# Substitutions in a minibinder against holo-[acyl-carrier-protein] synthase

The target is holo-[acyl-carrier-protein] synthase from Actinomycetes.

Target sequence: MDHQQIFRDLGAAALATAGRPLSGIGIDLVAISHFSGQLAQPGSSFRTIFTAREQRACLVAADPDASFAARWAAREAFIKAWSQALYGHQPAIADTVEVFSQIEVLLDAWHRPALVLSGEVKEAFECSLPPAQICISLSHDGNYAAAIAVICQQ

Starting binder sequence: KSFPEKALDAFEEGMKDLKNKIEKLFEETPLGTGEQRLKAYKEIQKMKDDMLENFLERVKELEEEANQ

Predicted complex (target, then binder):
């Protein structure tokens, strides 16, 4: 039961997209221990995945590994949502590690997440779609972090 | 149950199934090499894509039922 609260929260976000003019939707589910083990591998580009601002926020969180994993899940969910929005067209950006640092996840003072694009990713997103809003939700419980991203037309 | 409640149940069920499939993959698959980890990563991405596709199709079916 307690592990399902994360799924009900994400389900509510997914249901909210029904009947709205959306360009794409993506989800991700990350096993926290597996993700953390991959980041610990020799040669990991940990710094290039997460911004300095994100690293500072995650390292002081109650569960740093879950905090990193949730932000990773949000990035993957956004990439999937963007890919869905571009169906039938070539990918807008290369699949490189540098891309992930240009997809930043910030929390406000009330822990509400927002996705902030920068650099080449921002430019590519703005050129590839009509004016759009990116909405994200992320959460973690137990050994799992999950996210949903929705791209809606303005 | 109403349409929104049925849709939420379908999403929760899909996510539980996805979680169980990922857990089973980790139990059954050695992950010592980079090749093994990449294969597992690709399999998991497919599972995620399938879950979302199945959920959206289920929502479509539930909408049709509600409109009868």
């Amino acid at each position: 039961m307690d592990h399902q609260q994360i799924f009900r929260d994400l389900g509510a976000a997914a249901l909210a997209t029904a009947g709205r003019p959306l360009s794409g939707i993506g989800i991700d589910l990350v096993a926290i221990s597996h993700f953390s083990g991959q980041l610990a591998q020799p040669g990991s580009s940990f710094r290039t995945i997460f911004t300095a601002r994100e690293q500072r926020a995650c390292l002081v969180a109650a569960d740093p590994d879950a905090s990193f994993a949730a932000r990773w899940a949000a990035r993957e969910a956004f990439i999937k949502a963007w890919s869905q929005a571009l169906y039938g067209h070539q990918p807008a950006i290369a699949d490189t590690v540098e891309v992930f640092s240009q997809i930043e996840v910030l929390l406000d003072a009330w822990h509400r997440p927002a996705l902030v694009l920068s650099g080449e990713v921002k430019e590519a997103f703005e050129c590839s779609l009509p004016p759009a809003q990116i909405c994200i939700s992320l959460s973690h419980d137990g050994n799992y972090a999950a996210a949903i991203a929705v791209i809606c037309q303005q | 149950k109403s349409f929104p409640e049925k849709a939420l149940d379908a999403f929760e069920e899909g996510m539980k199934d996805l979680k169980n499939k990922i857990e089973k993959l980790f139990e059954e698959t050695p992950l010592g090499t980079g090749e093994q980890r990449l294969k597992a990563y690709k399999e998991i991405q497919k599972m995620k894509d399938d879950m979302l596709e199945n959920f959206l199709e289920r929502v479509k079916e539930l909408e049709e039922e509600a409109n009868q």

All structures here are computed, so every effect on binding is a prediction rather than a measurement.

## 1. L18A

L18, in the binder's first helix, rests against L29 on a target strand. Applied to this binder, L18A is predicted to be detrimental to binding. No reliable bound arrangement emerges, but alanine is probably too short to cover this hydrophobic spot.

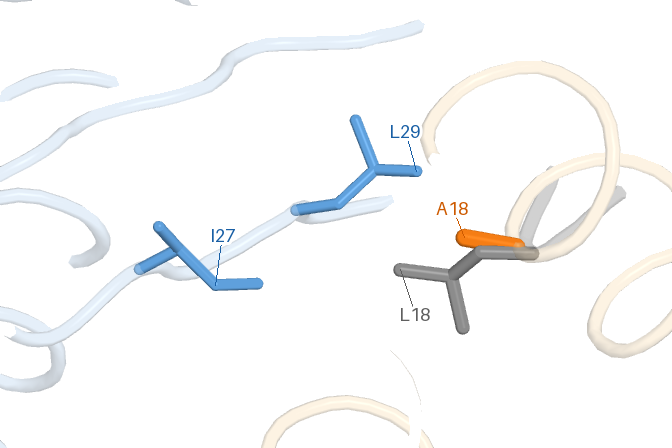
L18A laid onto the parent's pose near target I27 and L29, with the old side chain gray, the new one orange and target residues blue. The close-ups each come from a single predicted structure, whose polar contacts are dashed; only those that persist from model to model count as bonds in the text.

## 2. L18W

The same leucine, beside target L29, now becomes tryptophan. Predicted affinity is compromised, and the binder's placement is again uncertain. With both a smaller and a larger residue faring worse, the site seems to need something near leucine's size.

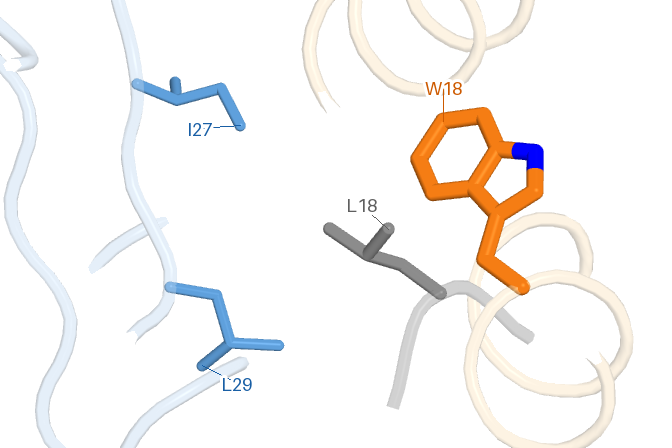
L18W laid onto the parent's pose near target I27 and L29.

## 3. F11N+K19V+F55G

Binder F11 touches target L10 and G11, K19 lies against target F7 and Y144, and F55, in the second helix, meets target A14. Modeled binding under these substitutions is severely impaired, with no dependable pose. Losing two aromatic rings strips away hydrophobic surface, and glycine may loosen the helix, though the effects cannot be separated.

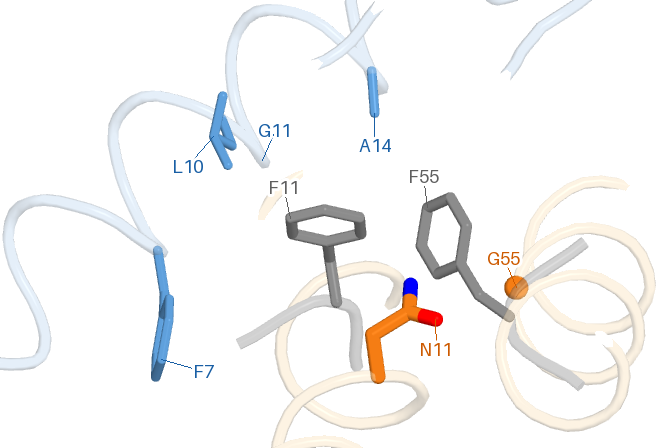
F11N and F55G laid onto the parent's pose near target F7, L10, G11 and A14.

## 4. F26Y

F26, late in the binder's first helix, sits against target A31 and H34. F26Y is predicted to be strongly beneficial, and this variant becomes the parent sequence.

Tyrosine keeps a ring against H34 and adds a hydrogen bond to it, while binder K48 loses its hydrogen bond to the backbone of target L29. A ring with a polar tip plausibly suits the histidine, though the new bond may not be the whole explanation.

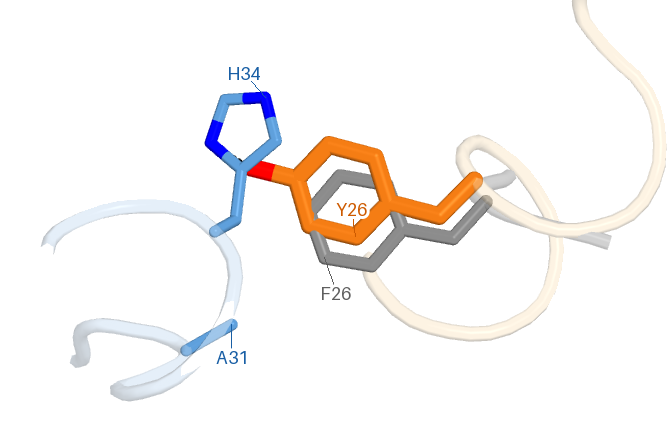
F26Y beside target A31 and H34.

## 5. E23D

Binder E23, in the first helix, leans on target Y144 and hydrogen bonds to it. Predicted affinity improves with E23D, which joins the parent sequence.

Aspartate keeps both interactions, and binder I22 now reaches Y144 too, perhaps because the shorter acid allows closer packing. Binder Y26 loses its hydrogen bond to target H34, so that bond appears dispensable.

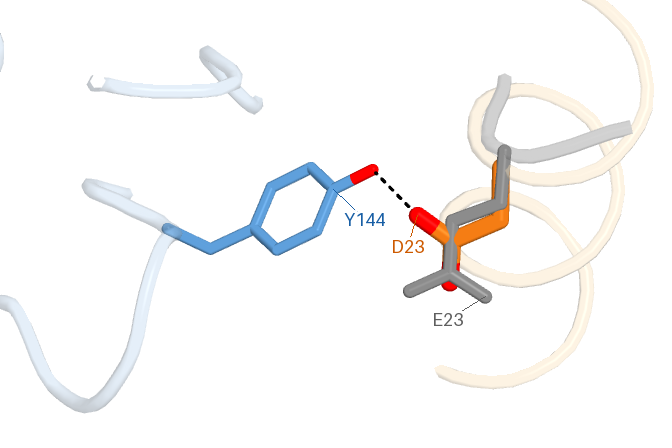
E23D beside target Y144.

## 6. P4L+K16Q+F55W

Binder P4 only grazes target L15, K16 lies against target Q4 and F7, and F55 has no consistent partner in the current parent. Modeled binding is improved, and all three substitutions carry forward.

Binder L4 and W55 both settle against target L15, one from each helix, while Q16 retains the F7 contact. Better burial of L15 is a likely reason, and replacing proline may steady the first helix, but no single substitution can take the credit.

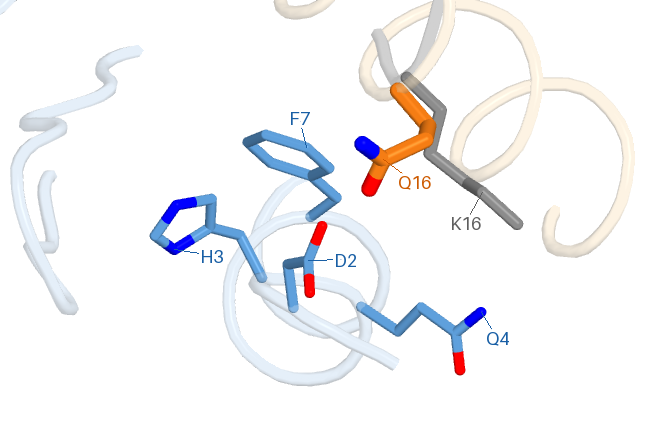
K16Q beside target D2, H3, Q4 and F7.

## 7. E5M

E5, early in the binder's first helix, just brushes target R8. E5M is predicted to be roughly neutral for binding, so the parent sequence stays. Methionine makes equally little contact, suggesting that this position is too peripheral for its charge to matter much.

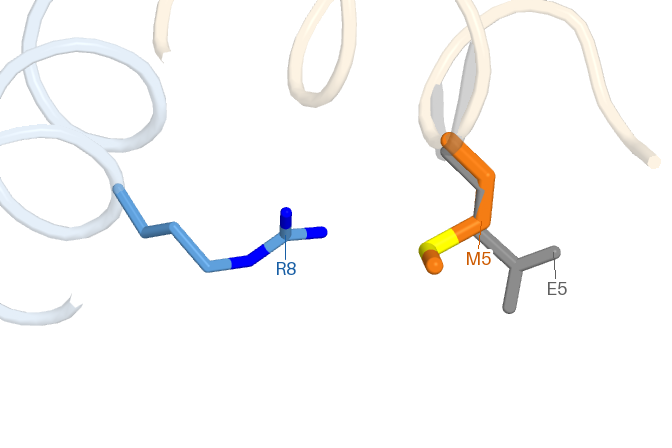
E5M beside target R8.

## 8. L8I+D49A+L52E

Binder L8 covers G11, A12 and L15 on a target helix. In the second binder helix, D49 forms a salt bridge with target K80, and L52 lies across target I25, G26 and I27. Predicted affinity for this combination is badly compromised.

There is no trustworthy pose to inspect. Placing a charge against a hydrophobic strand is a plausible cost, but removing the salt bridge or changing the branching at position 8 could also contribute.

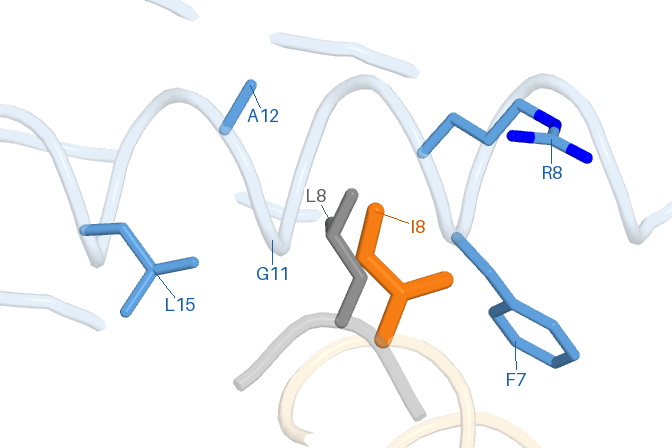
L8I beside target F7, R8, G11, A12 and L15.

## 9. Q16N+K39A+M47L

Binder Q16 touches target F7, while K39 and M47 in the second helix make no lasting target contact. Modeled binding under these substitutions is impaired.

N16 touches target Q4 and F7, and A39 and L47 stay off the interface. Elsewhere, binder W55 gains target A14, but F11, K19 and I22 lose target I148, H3 and Y144, respectively. The binder may sit differently, though the contacts do not reveal which substitution is responsible.

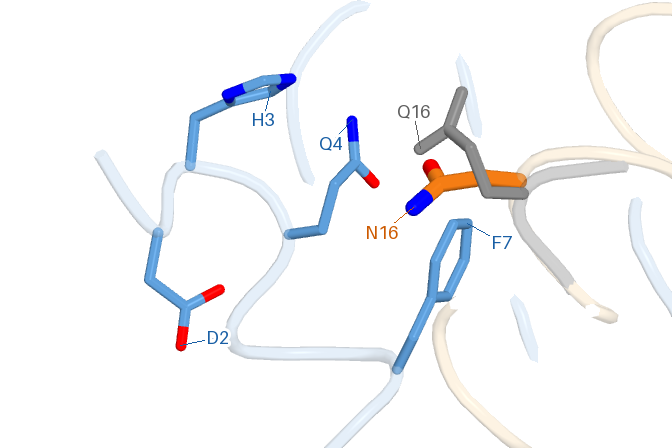
Q16N beside target D2, H3, Q4 and F7.

## 10. L8A+Y26L+W55F

Binder L8 contacts target G11, A12 and L15, Y26 meets target A31 and H34, and W55 rests on target L15. Together, these substitutions are predicted to be highly detrimental.

A8 keeps only A12, L26 keeps only H34, and F55 hardly reaches L15. The hydrogen bond from binder Y41 to target E76 also disappears. All three side chains shrink, which probably thins the packing at both ends of the interface.

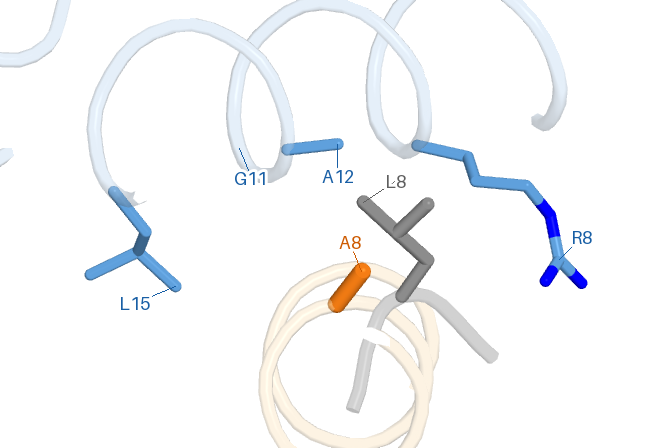
L8A beside target R8, G11, A12 and L15.

## 11. F11M

Binder F11 nestles among the target's helical F7, L10 and G11 and its strand residues I27 and I148. Predicted affinity falls sharply with F11M.

Of those partners, methionine retains only G11, and contacts gained elsewhere do not compensate. Hydrophobicity alone seems insufficient: a broad, rigid ring likely fills this space in a way that a slender, flexible chain cannot.

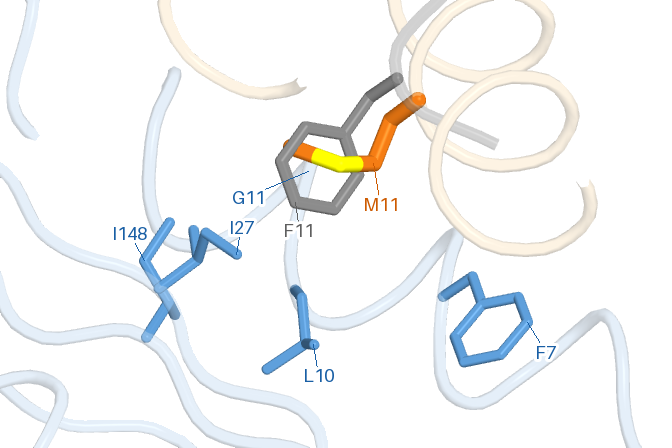
F11M among target F7, L10, G11, I27 and I148.

## 12. D49G

Binder D49 pairs with the positive charge of target K80. Modeled binding under D49G is impaired. Glycine has no stable contact with the target, so the missing salt bridge is a likely cause, possibly compounded by glycine's tendency to destabilize helices.

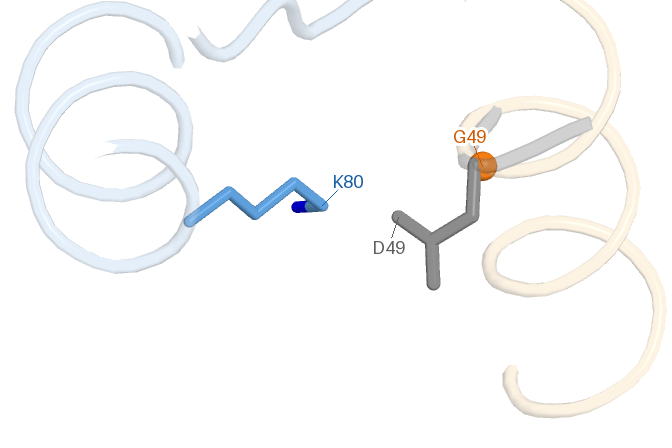
D49G beside target K80.

## 13. K48T

K48, in the binder's second helix, runs along target I27, D28 and K80 and forms a salt bridge with D28. K48T is predicted to be very detrimental to binding.

Threonine touches only I27, which binder F11 and M51 no longer reach, although binder Q45 picks up a hydrogen bond to D28. Lysine probably contributes both charge and reach, and threonine is also a poor fit for helices.

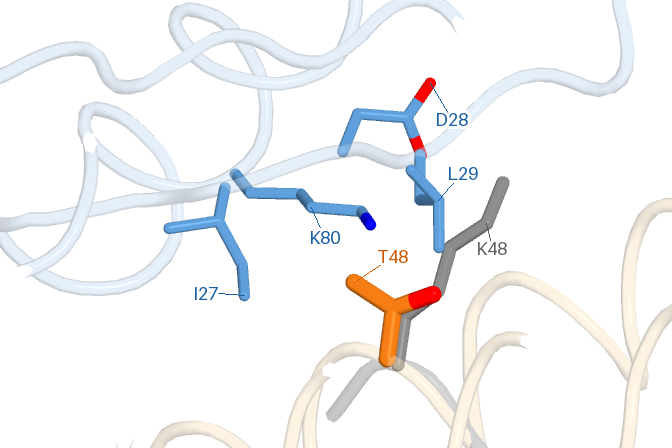
K48T beside target I27, D28, L29 and K80.

## 14. I22L

Binder I22, in the first helix, contacts target L29 and Y144. Predicted affinity for I22L is compromised. Leucine keeps both partners, and binder W55 even gains target A14, so the contacts do not explain the decline. Isoleucine's branching may simply fit better.

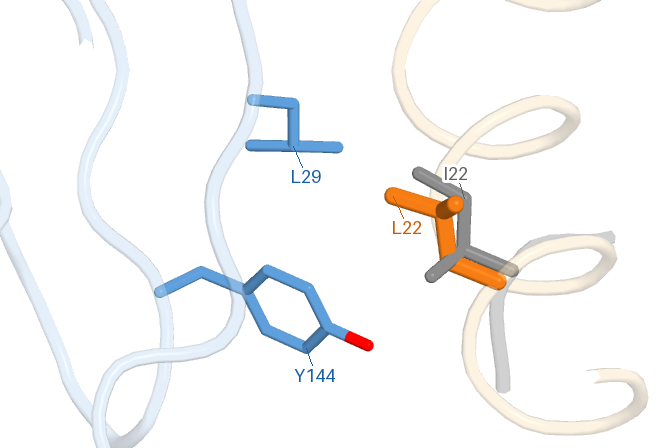
I22L beside target L29 and Y144.

## 15. Q16V+L18F+D23E

Binder Q16 touches target F7, L18 meets target L29, and D23 hydrogen bonds to target Y144. Modeled binding is greatly impaired, leaving the binder without a convincing pose. D23E reverses an earlier gain, and phenylalanine may crowd position 18, in line with the tryptophan result. Valine's share is unknown.

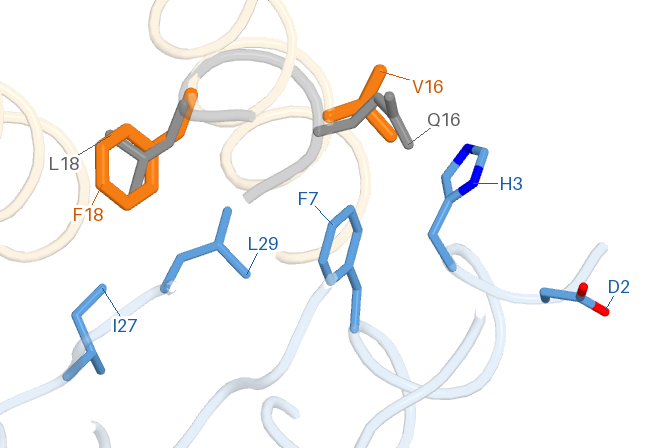
L18F and Q16V beside target D2, H3, F7, I27 and L29.

## 16. Y26S

Binder Y26 lays its ring against target A31 and H34. Y26S is predicted to be strongly detrimental. Serine holds neither partner, binder F11 loses target I27 and I148, and binder I22 loses target Y144. The ring may therefore help seat the whole first helix.

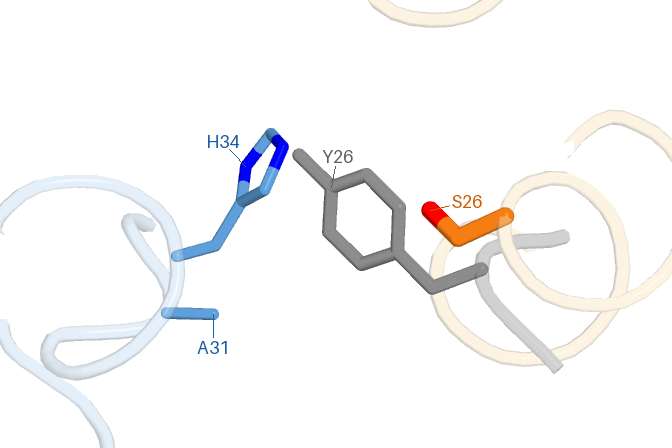
Y26S beside target A31 and H34.

## 17. K48D

This substitution reverses the charge of binder K48, which pairs with target D28 and also touches target I27 and K80. Predicted affinity is compromised, though less than with K48T.

D48 sits close to the like charge of D28 but forms a salt bridge with K80, while binder D49 loses its own. Binder F11 and M51 again lose target I27. The new pairing may partly offset the repulsion, which could explain why aspartate costs less than threonine.

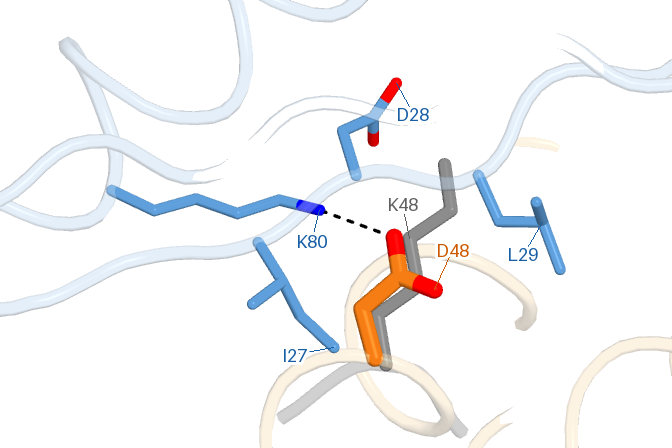
K48D beside target I27, D28, L29 and K80.

## What this target wants from a binder

The best design is variant 6, which carries P4L+K16Q+E23D+F26Y+F55W and is predicted to bind far better than the start, with a confidently modeled interface.

Final binder sequence: KSFLEKALDAFEEGMQDLKNKIDKLYEETPLGTGEQRLKAYKEIQKMKDDMLENWLERVKELEEEANQ

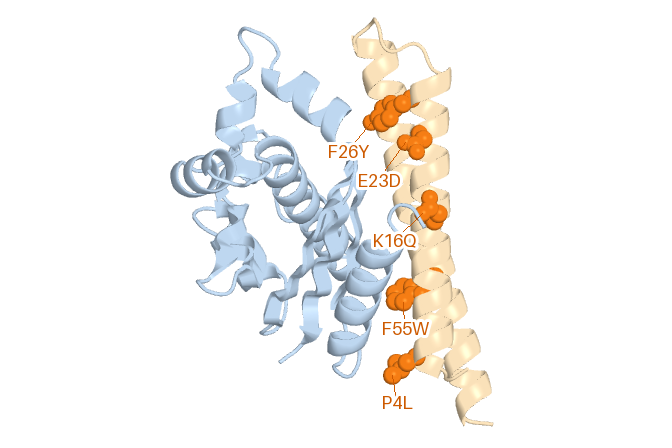
The final complex, with the target pale blue, the binder pale orange and side chains that differ from the start as orange spheres.

The predictions favor a closely fitted hydrophobic face on the binder's first helix: phenylalanine at 11 between the target's helix and strands, leucine at 18 on target L29, and isoleucine at 22. Beside these, they prefer aspartate to glutamate at 23, against target Y144, and tyrosine at 26, against target H34.

On the second helix, they favor complementary charges, with binder K48 facing target D28 and binder D49 facing target K80. Large hydrophobic residues at 4, 8 and 55 around target L15, and leucine at 52 on the target strand, also look useful, although that evidence comes only from combined substitutions.

The predictions argue against shrinking or enlarging L18, giving up the rings at 11 and 26, or breaking the salt bridges at 48 and 49. Even conservative swaps such as F11M and I22L lower predicted affinity, so shape appears to matter alongside hydrophobicity.